Q: How does a binder cover a greasy patch bordered by a charged arginine and a strand whose backbone needs hydrogen-bond partners? That is the problem posed by a DUF2922 domain-containing protein from Eubacteriales.

The target sequence: MALATTQVLKMVFLTPLNKQVTISLNNPKDTLTAAEVQGVMDTMIARNIFMTTNGELASKVSARIIDTTTNELFTA

The starting minibinder, 94 residues long: SKTPEIEITLSDDPDLPDTYLRVGKDEDGNQDIYIYPDAETKDEATMIRLHATAGLTAKWYDPNGKELDIHLTPQQVKNILDVFNALLRLVFNQ

Predicted complex (target, then binder):
Amino acid sequence: MALATTQVLKMVFLTPLNKQVTISLNNPKDTLTAAEVQGVMDTMIARNIFMTTNGELASKVSARIIDTTTNELFTA
Amino acid sequence: SKTPEIEITLSDDPDLPDTYLRVGKDEDGNQDIYIYPDAETKDEATMIRLHATAGLTAKWYDPNGKELDIHLTPQQVKNILDVFNALLRLVFNQ
Repeated sequence: MALATTQVLKMVFLTPLNKQVTISLNNPKDTLTAAEVQGVMDTMIARNIFMTTNGELASKVSARIIDTTTNELFTA
Repeated sequence: SKTPEIEITLSDDPDLPDTYLRVGKDEDGNQDIYIYPDAETKDEATMIRLHATAGLTAKWYDPNGKELDIHLTPQQVKNILDVFNALLRLVFNQ
């Protein structure tokens, strides 16, 4: 069976300049909850290890999981 | 089987390349953080590596591949570890 599925968690933050910054995590676990993601995003803000072109991570905007399914119909 | 790897991409400006980070163990079992300023090319010549040894020493490499001594404070090291440990909780069930 040549069906492949990948998942990416996209976490969106605002900087102090009100610009959006997205940090994407590959292959998140399939049992994620909104509370877990929000808690981790809060830790990312509080520990302040990311400095972007528009400043540090200041607040949360959203988080979403993007599922991509590839159905390979043939390989030559 | 190797220790699972964290992969993240930072996207802050649609007109500039994204930054790619991955975390994995080296041959000696030390956790290294690899930072590629351009996620599309992942050019090894511009890669920045934070190499953890006993005592969590961080090392940088300039564009010519020469190792630079970077001195992180204990708080900076703790903050980095706290974030990556938190990210691990989004990848693996405890």

A: All structures and outcomes here are computed predictions, not laboratory measurements. The binder's first strand lays I6, I8 and L10 against target L25, I23 and F50. Its helix adds I80, V83, A86, L87 and L90, while its D82 forms a salt bridge with target R47. Each step mutates the template, meaning the best design so far.

Q: What comes of E to D at position 7 and T to R at position 9?

A: The modelled interface is about as good as before, so the template stays. Both strand residues only graze the target, before and after: position 7 near target S24 and N26, position 9 near target T22.

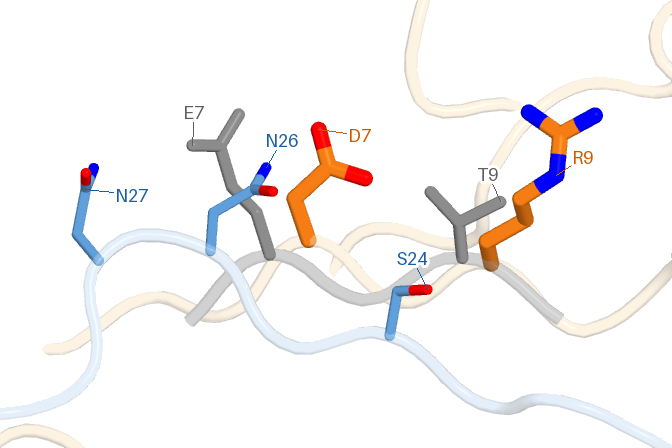
E to D at position 7 and T to R at position 9, with old side chains gray, new ones orange, and target S24, N26 and N27 blue. Throughout, dashed lines are the polar contacts of just the one model drawn; only those that persist from model to model count as bonds in the text.

Q: And T to S at position 9, with I to V at position 80?

A: Predicted binding holds level, and neither mutation is kept. Serine gains a backbone hydrogen bond to target S24, and the smaller valine still reaches target I49 from the helix. Binder I8 loses target I23, perhaps offsetting the gain.

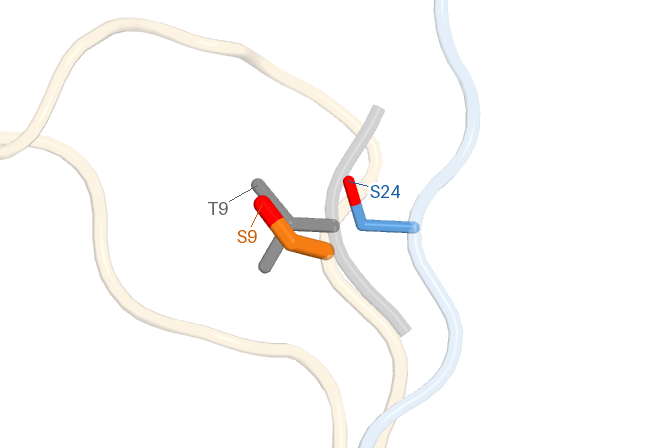
T to S at position 9, beside target S24.

Q: In the helix, what about D to Y at position 82 and L to W at position 90?

A: The design is far less likely to bind, by the model. In the template, D82 pairs with target R47, and L90 nestles among target L25, L32, E36, V37 and V40. The mutant cannot be placed reliably. Tryptophan may overfill that pocket, though the two effects are not separated.

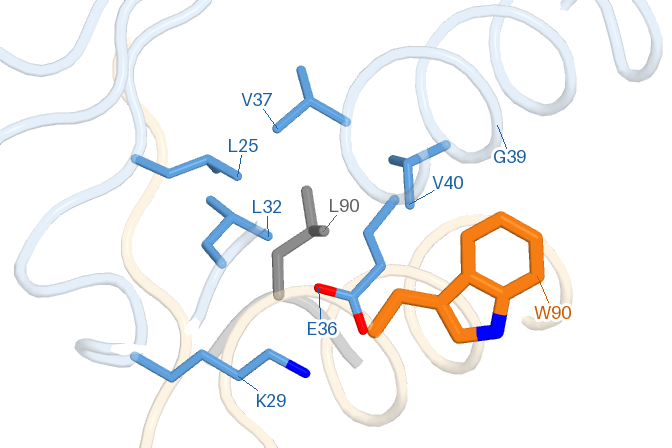
L to W at position 90, among target L25, L32, E36, V37 and V40.

Q: What do L to E at position 16 and A to S at position 45 do?

A: They leave the modelled interaction much the same, and the template stands. Both lie in loops. Position 16 gives up a faint touch on target T53, and position 45 has no lasting contact either way.

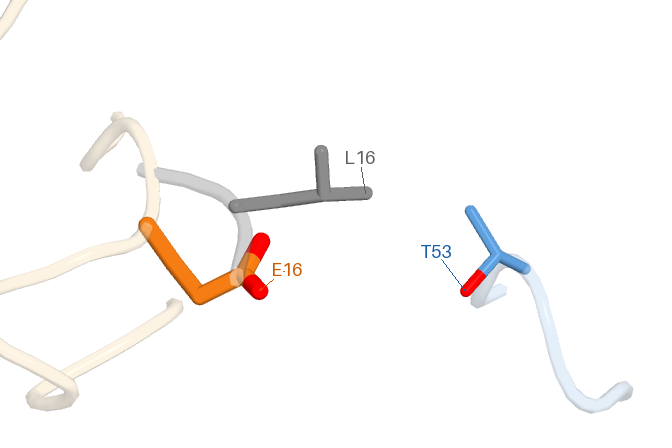
L to E at position 16, with target T53.

Q: How about D to E at position 82 and L to Y at position 90?

A: The modelled interface deteriorates sharply, leaving no trustworthy arrangement to inspect. Glutamate preserves the charge that pairs with target R47, so suspicion falls on the bulky, polar-tipped tyrosine in leucine's pocket.

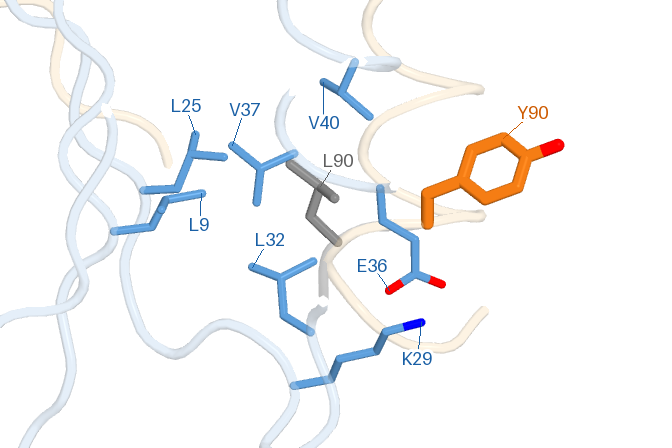
L to Y at position 90, near target L9, L25, L32 and V40.

Q: Suppose the step is E to D at position 7 and V to P at position 91?

A: The modelled interaction gets weaker. Position 7 loses its light contacts. Valine rests against target L25, whereas proline only skims target N26 through K29. Despite some new contacts nearby, binder N93 loses its hydrogen bond to target T31. Proline, lacking a backbone NH, may distort the helix end.

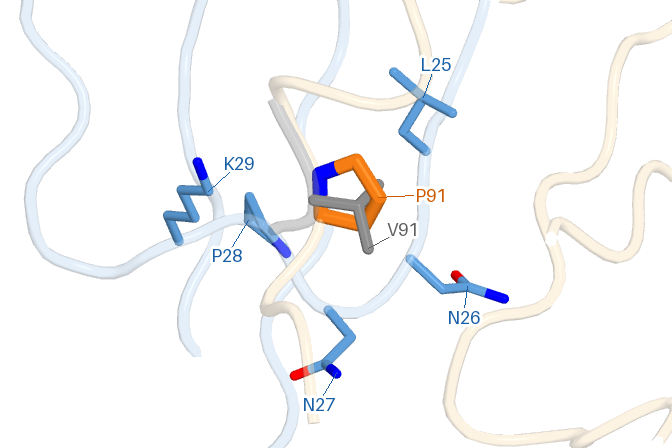
V to P at position 91, alongside target L25 through K29.

Q: What follows from S to W at position 11 and D to Y at position 82?

A: By the model, binding becomes less likely. Tryptophan reaches target T52, where serine only brushed target V21 and T22. Tyrosine lies against target T43 and R47 but cannot form the salt bridge, and binder I8 and L10 both lose target I23. Either loss could outweigh the added packing.

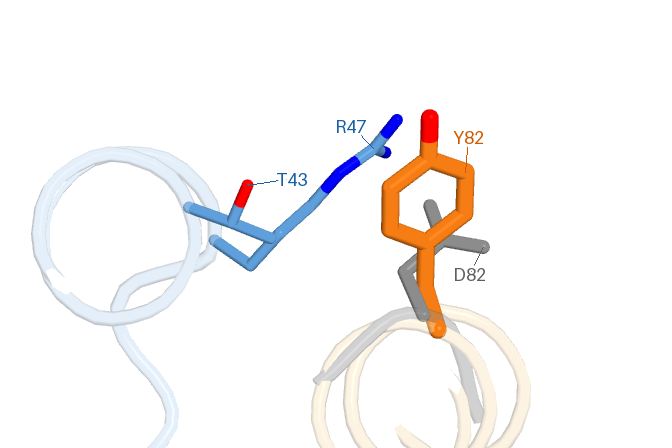
D to Y at position 82, beside target T43 and R47.

Q: And T to S at position 9 with E to K at position 40?

A: The modelled interface neither improves nor deteriorates appreciably, so the starting design remains the template. Serine grazes target T22 through S24 as threonine does, and loop position 40 has no stable contact with either charge. Binder I8 loses target I23 at no evident cost.

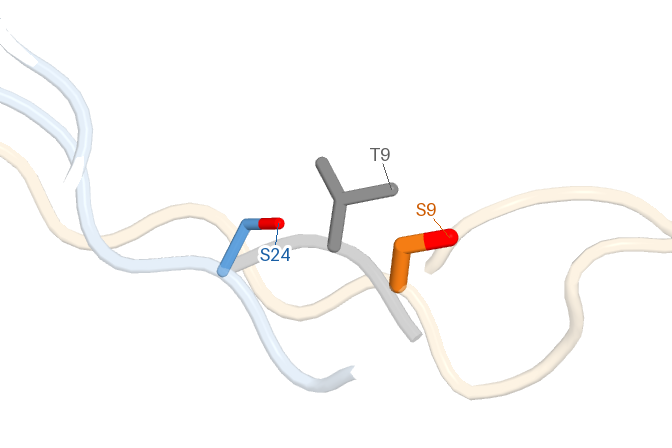
T to S at position 9, next to target S24.

Q: What about T to S at position 57 and V to R at position 91?

A: The modelled interface improves, and both mutations enter the template. Arginine keeps valine's contact with target L25, adds packing on target N27 and hydrogen-bonds to that residue's backbone. A long stem with a polar tip plausibly suits this rim. Strand position 57 makes no regular contact, so arginine is the likelier cause, though it is not isolated.

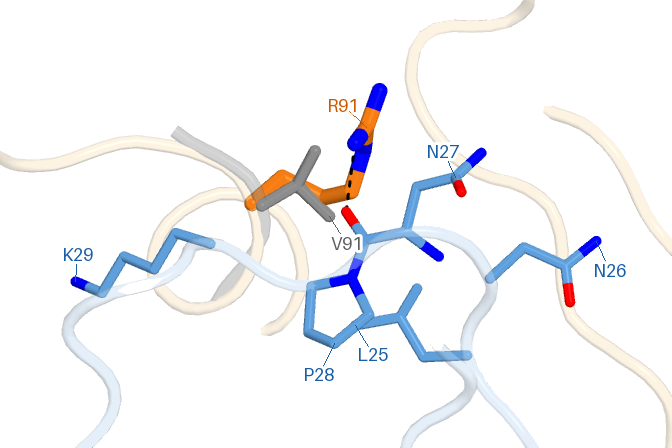
V to R at position 91, with target L25 through K29.

Q: From there, what of S to P at position 11 and R to V at position 91?

A: This pair weakens the modelled interaction. In the new template, S11 makes a backbone hydrogen bond with target T22. Proline touches target V21 through I23 but loses that bond, while valine gives up the contacts with target N27. Either mutation could be responsible.

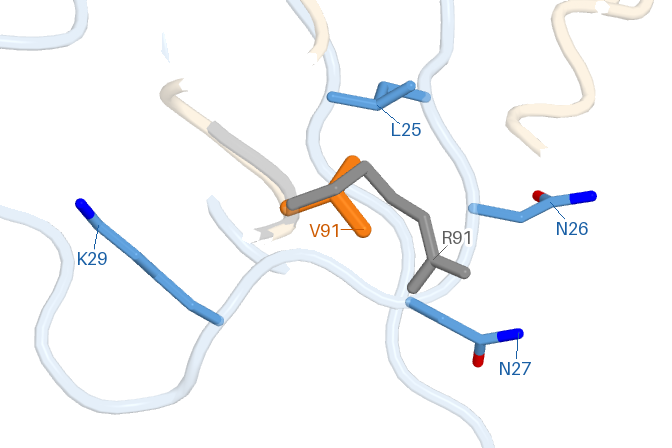
R to V at position 91, near target L25, N26, N27 and K29.

Q: How do E to Q at position 7 and I to L at position 80 fare?

A: The modelled interface deteriorates. The mutated residues' own contacts do not explain it, since position 7 still holds target N26 and position 80 still meets target I49. Elsewhere, binder I8 loses target I23 and F50, and binder S11 loses its backbone bond, suggesting a shifted strand.

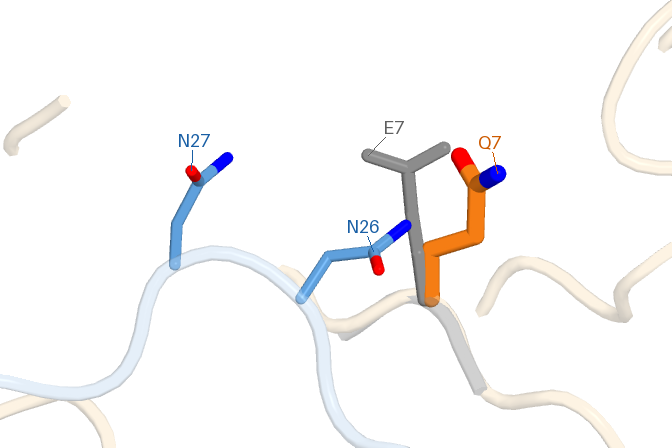
E to Q at position 7, beside target N26 and N27.

Q: And L to E at position 10, with D to E at position 82?

A: The model makes this design less likely to bind. E82 retains the salt bridge, but position 10 leaves target I23 for T52, and the binder strand loses backbone bonds to target S24 and N26. A carboxylate is probably unwelcome on that nonpolar patch.

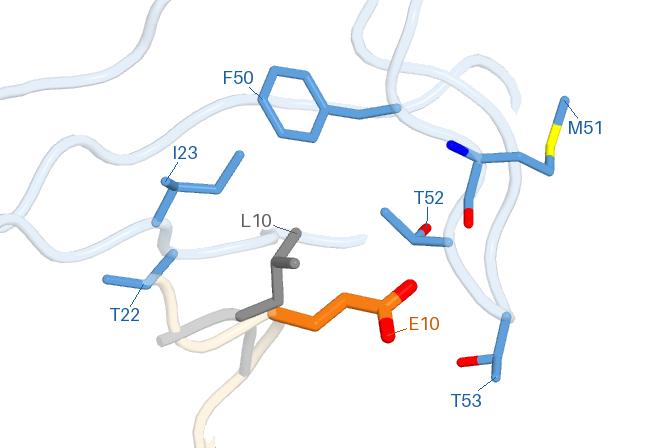
L to E at position 10, with target I23, F50 and T52.

Q: What happens with A to N at position 86 and R to W at position 91?

A: The modelled interaction gets much weaker. Alanine fits against target V40 and T43, while the larger, polar asparagine keeps only T43. Tryptophan retains target L25 but trades the N27 contacts for a hydrogen bond to target N26's backbone. Extra bulk at either site may unseat the helix.

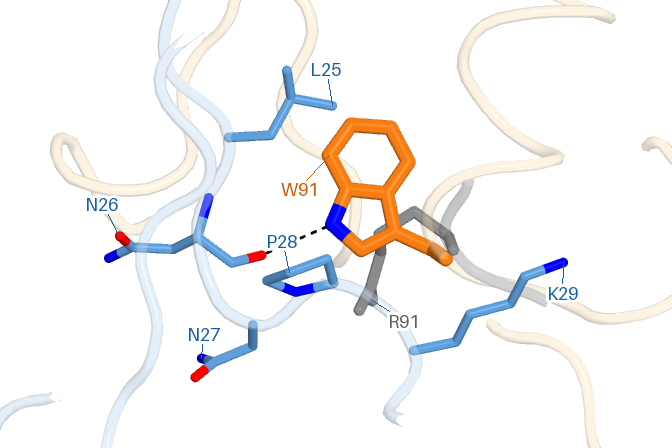
R to W at position 91, alongside target L25 through K29.

Q: What about E to Q at position 7 with L to Y at position 90?

A: Binding is far less likely, by the model. No dependable placement emerges to compare with E7's hold on target N26 or L90's pocket contacts. Every aromatic replacement of L90 has this result, with differing partner mutations, which points to a size limit.

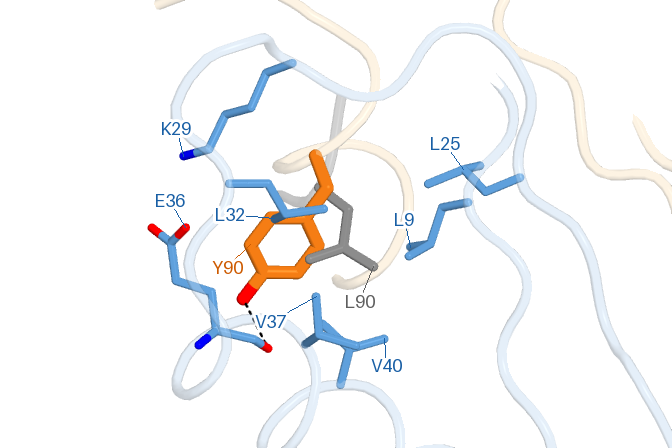
L to Y at position 90, amid target L25, L32, V37 and V40.

Q: And G to L at position 24, with R to V at position 91?

A: The modelled interface improves greatly, making this the template. Valine keeps only target L25, and position 24, in the binder's second strand, has no steady target contact before or after. Binder I6 gains target L25 and binder F84 gains target I49 and F50, while binder I8 loses its packing on the target. Leucine may reshape or steady the binder's core. That is an inference, though the same return to valine fares worse alongside proline at position 11.

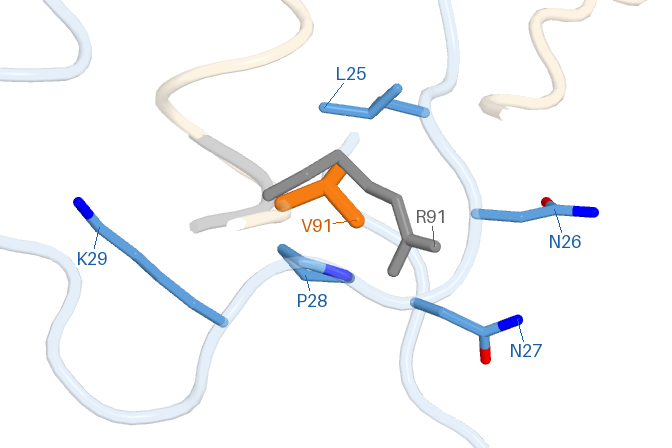
R to V at position 91, with target L25 through K29.

Q: What results from E to F at position 7 and S to I at position 11?

A: The modelled interaction becomes far weaker, and the template is retained. Both positions keep their backbone bonds, to target N26 and T22 respectively, and isoleucine adds packing on T22. However, glutamate's additional hydrogen bond to N26 disappears, binder D12 loses its bond to target N54, and binder F84 loses target F50. These strand positions may prefer polar side chains.

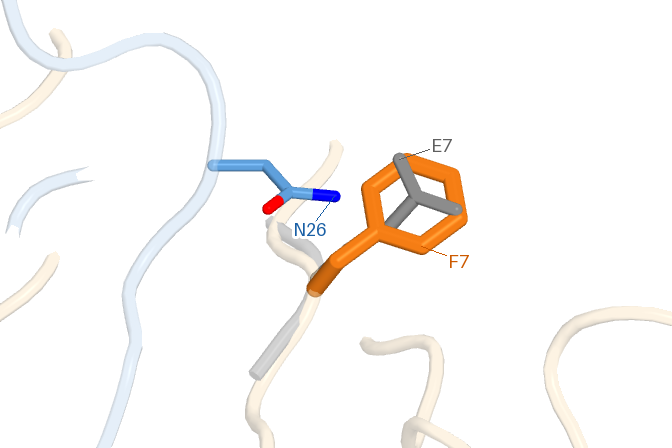
E to F at position 7, beside target N26.

Q: Which design comes out best overall?

A: The one carrying G to L at position 24 and T to S at position 57, with position 91 back at valine. By the model, it is far more likely to bind than the start, and its interface is predicted with confidence.

Its sequence: SKTPEIEITLSDDPDLPDTYLRVLKDEDGNQDIYIYPDAETKDEATMIRLHATAGLSAKWYDPNGKELDIHLTPQQVKNILDVFNALLRLVFNQ

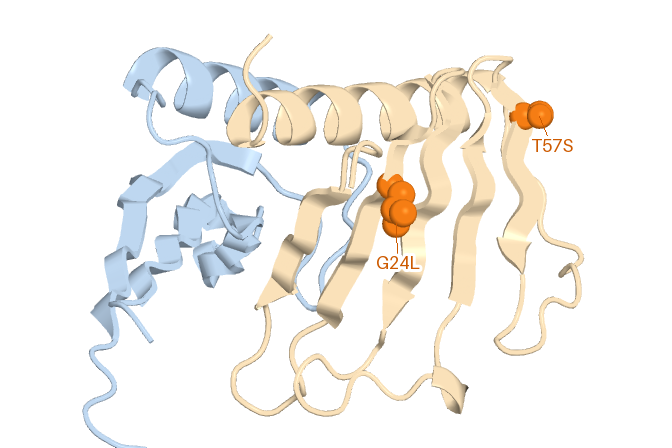
The final complex, with the target pale blue, the binder pale orange, and binder L24 and S57 as orange spheres.

Q: So what does this target want from a binder?

A: The predictions favor a paired strand beside a nonpolar helix face. Binder E7, T9 and S11 make backbone bonds to target N26, S24 and T22, while binder D12 engages the target loop from T52 to N54. Hydrophobic I6, L10, I80, V83, F84 and L87 on the binder cover target I23, L25, V40, M44, I49 and F50. An acidic residue at position 82 complements target R47, with small alanine favored at 86, leucine at 90, and valine or arginine at 91. Leucine at 24 may support the interface indirectly.

Since the mutations come in pairs, individual blame is tentative, but the predictions argue against aromatics at 90, charge at 10, proline at 11 or 91, greasy replacements at 7 and 11, and asparagine at 86 together with tryptophan at 91.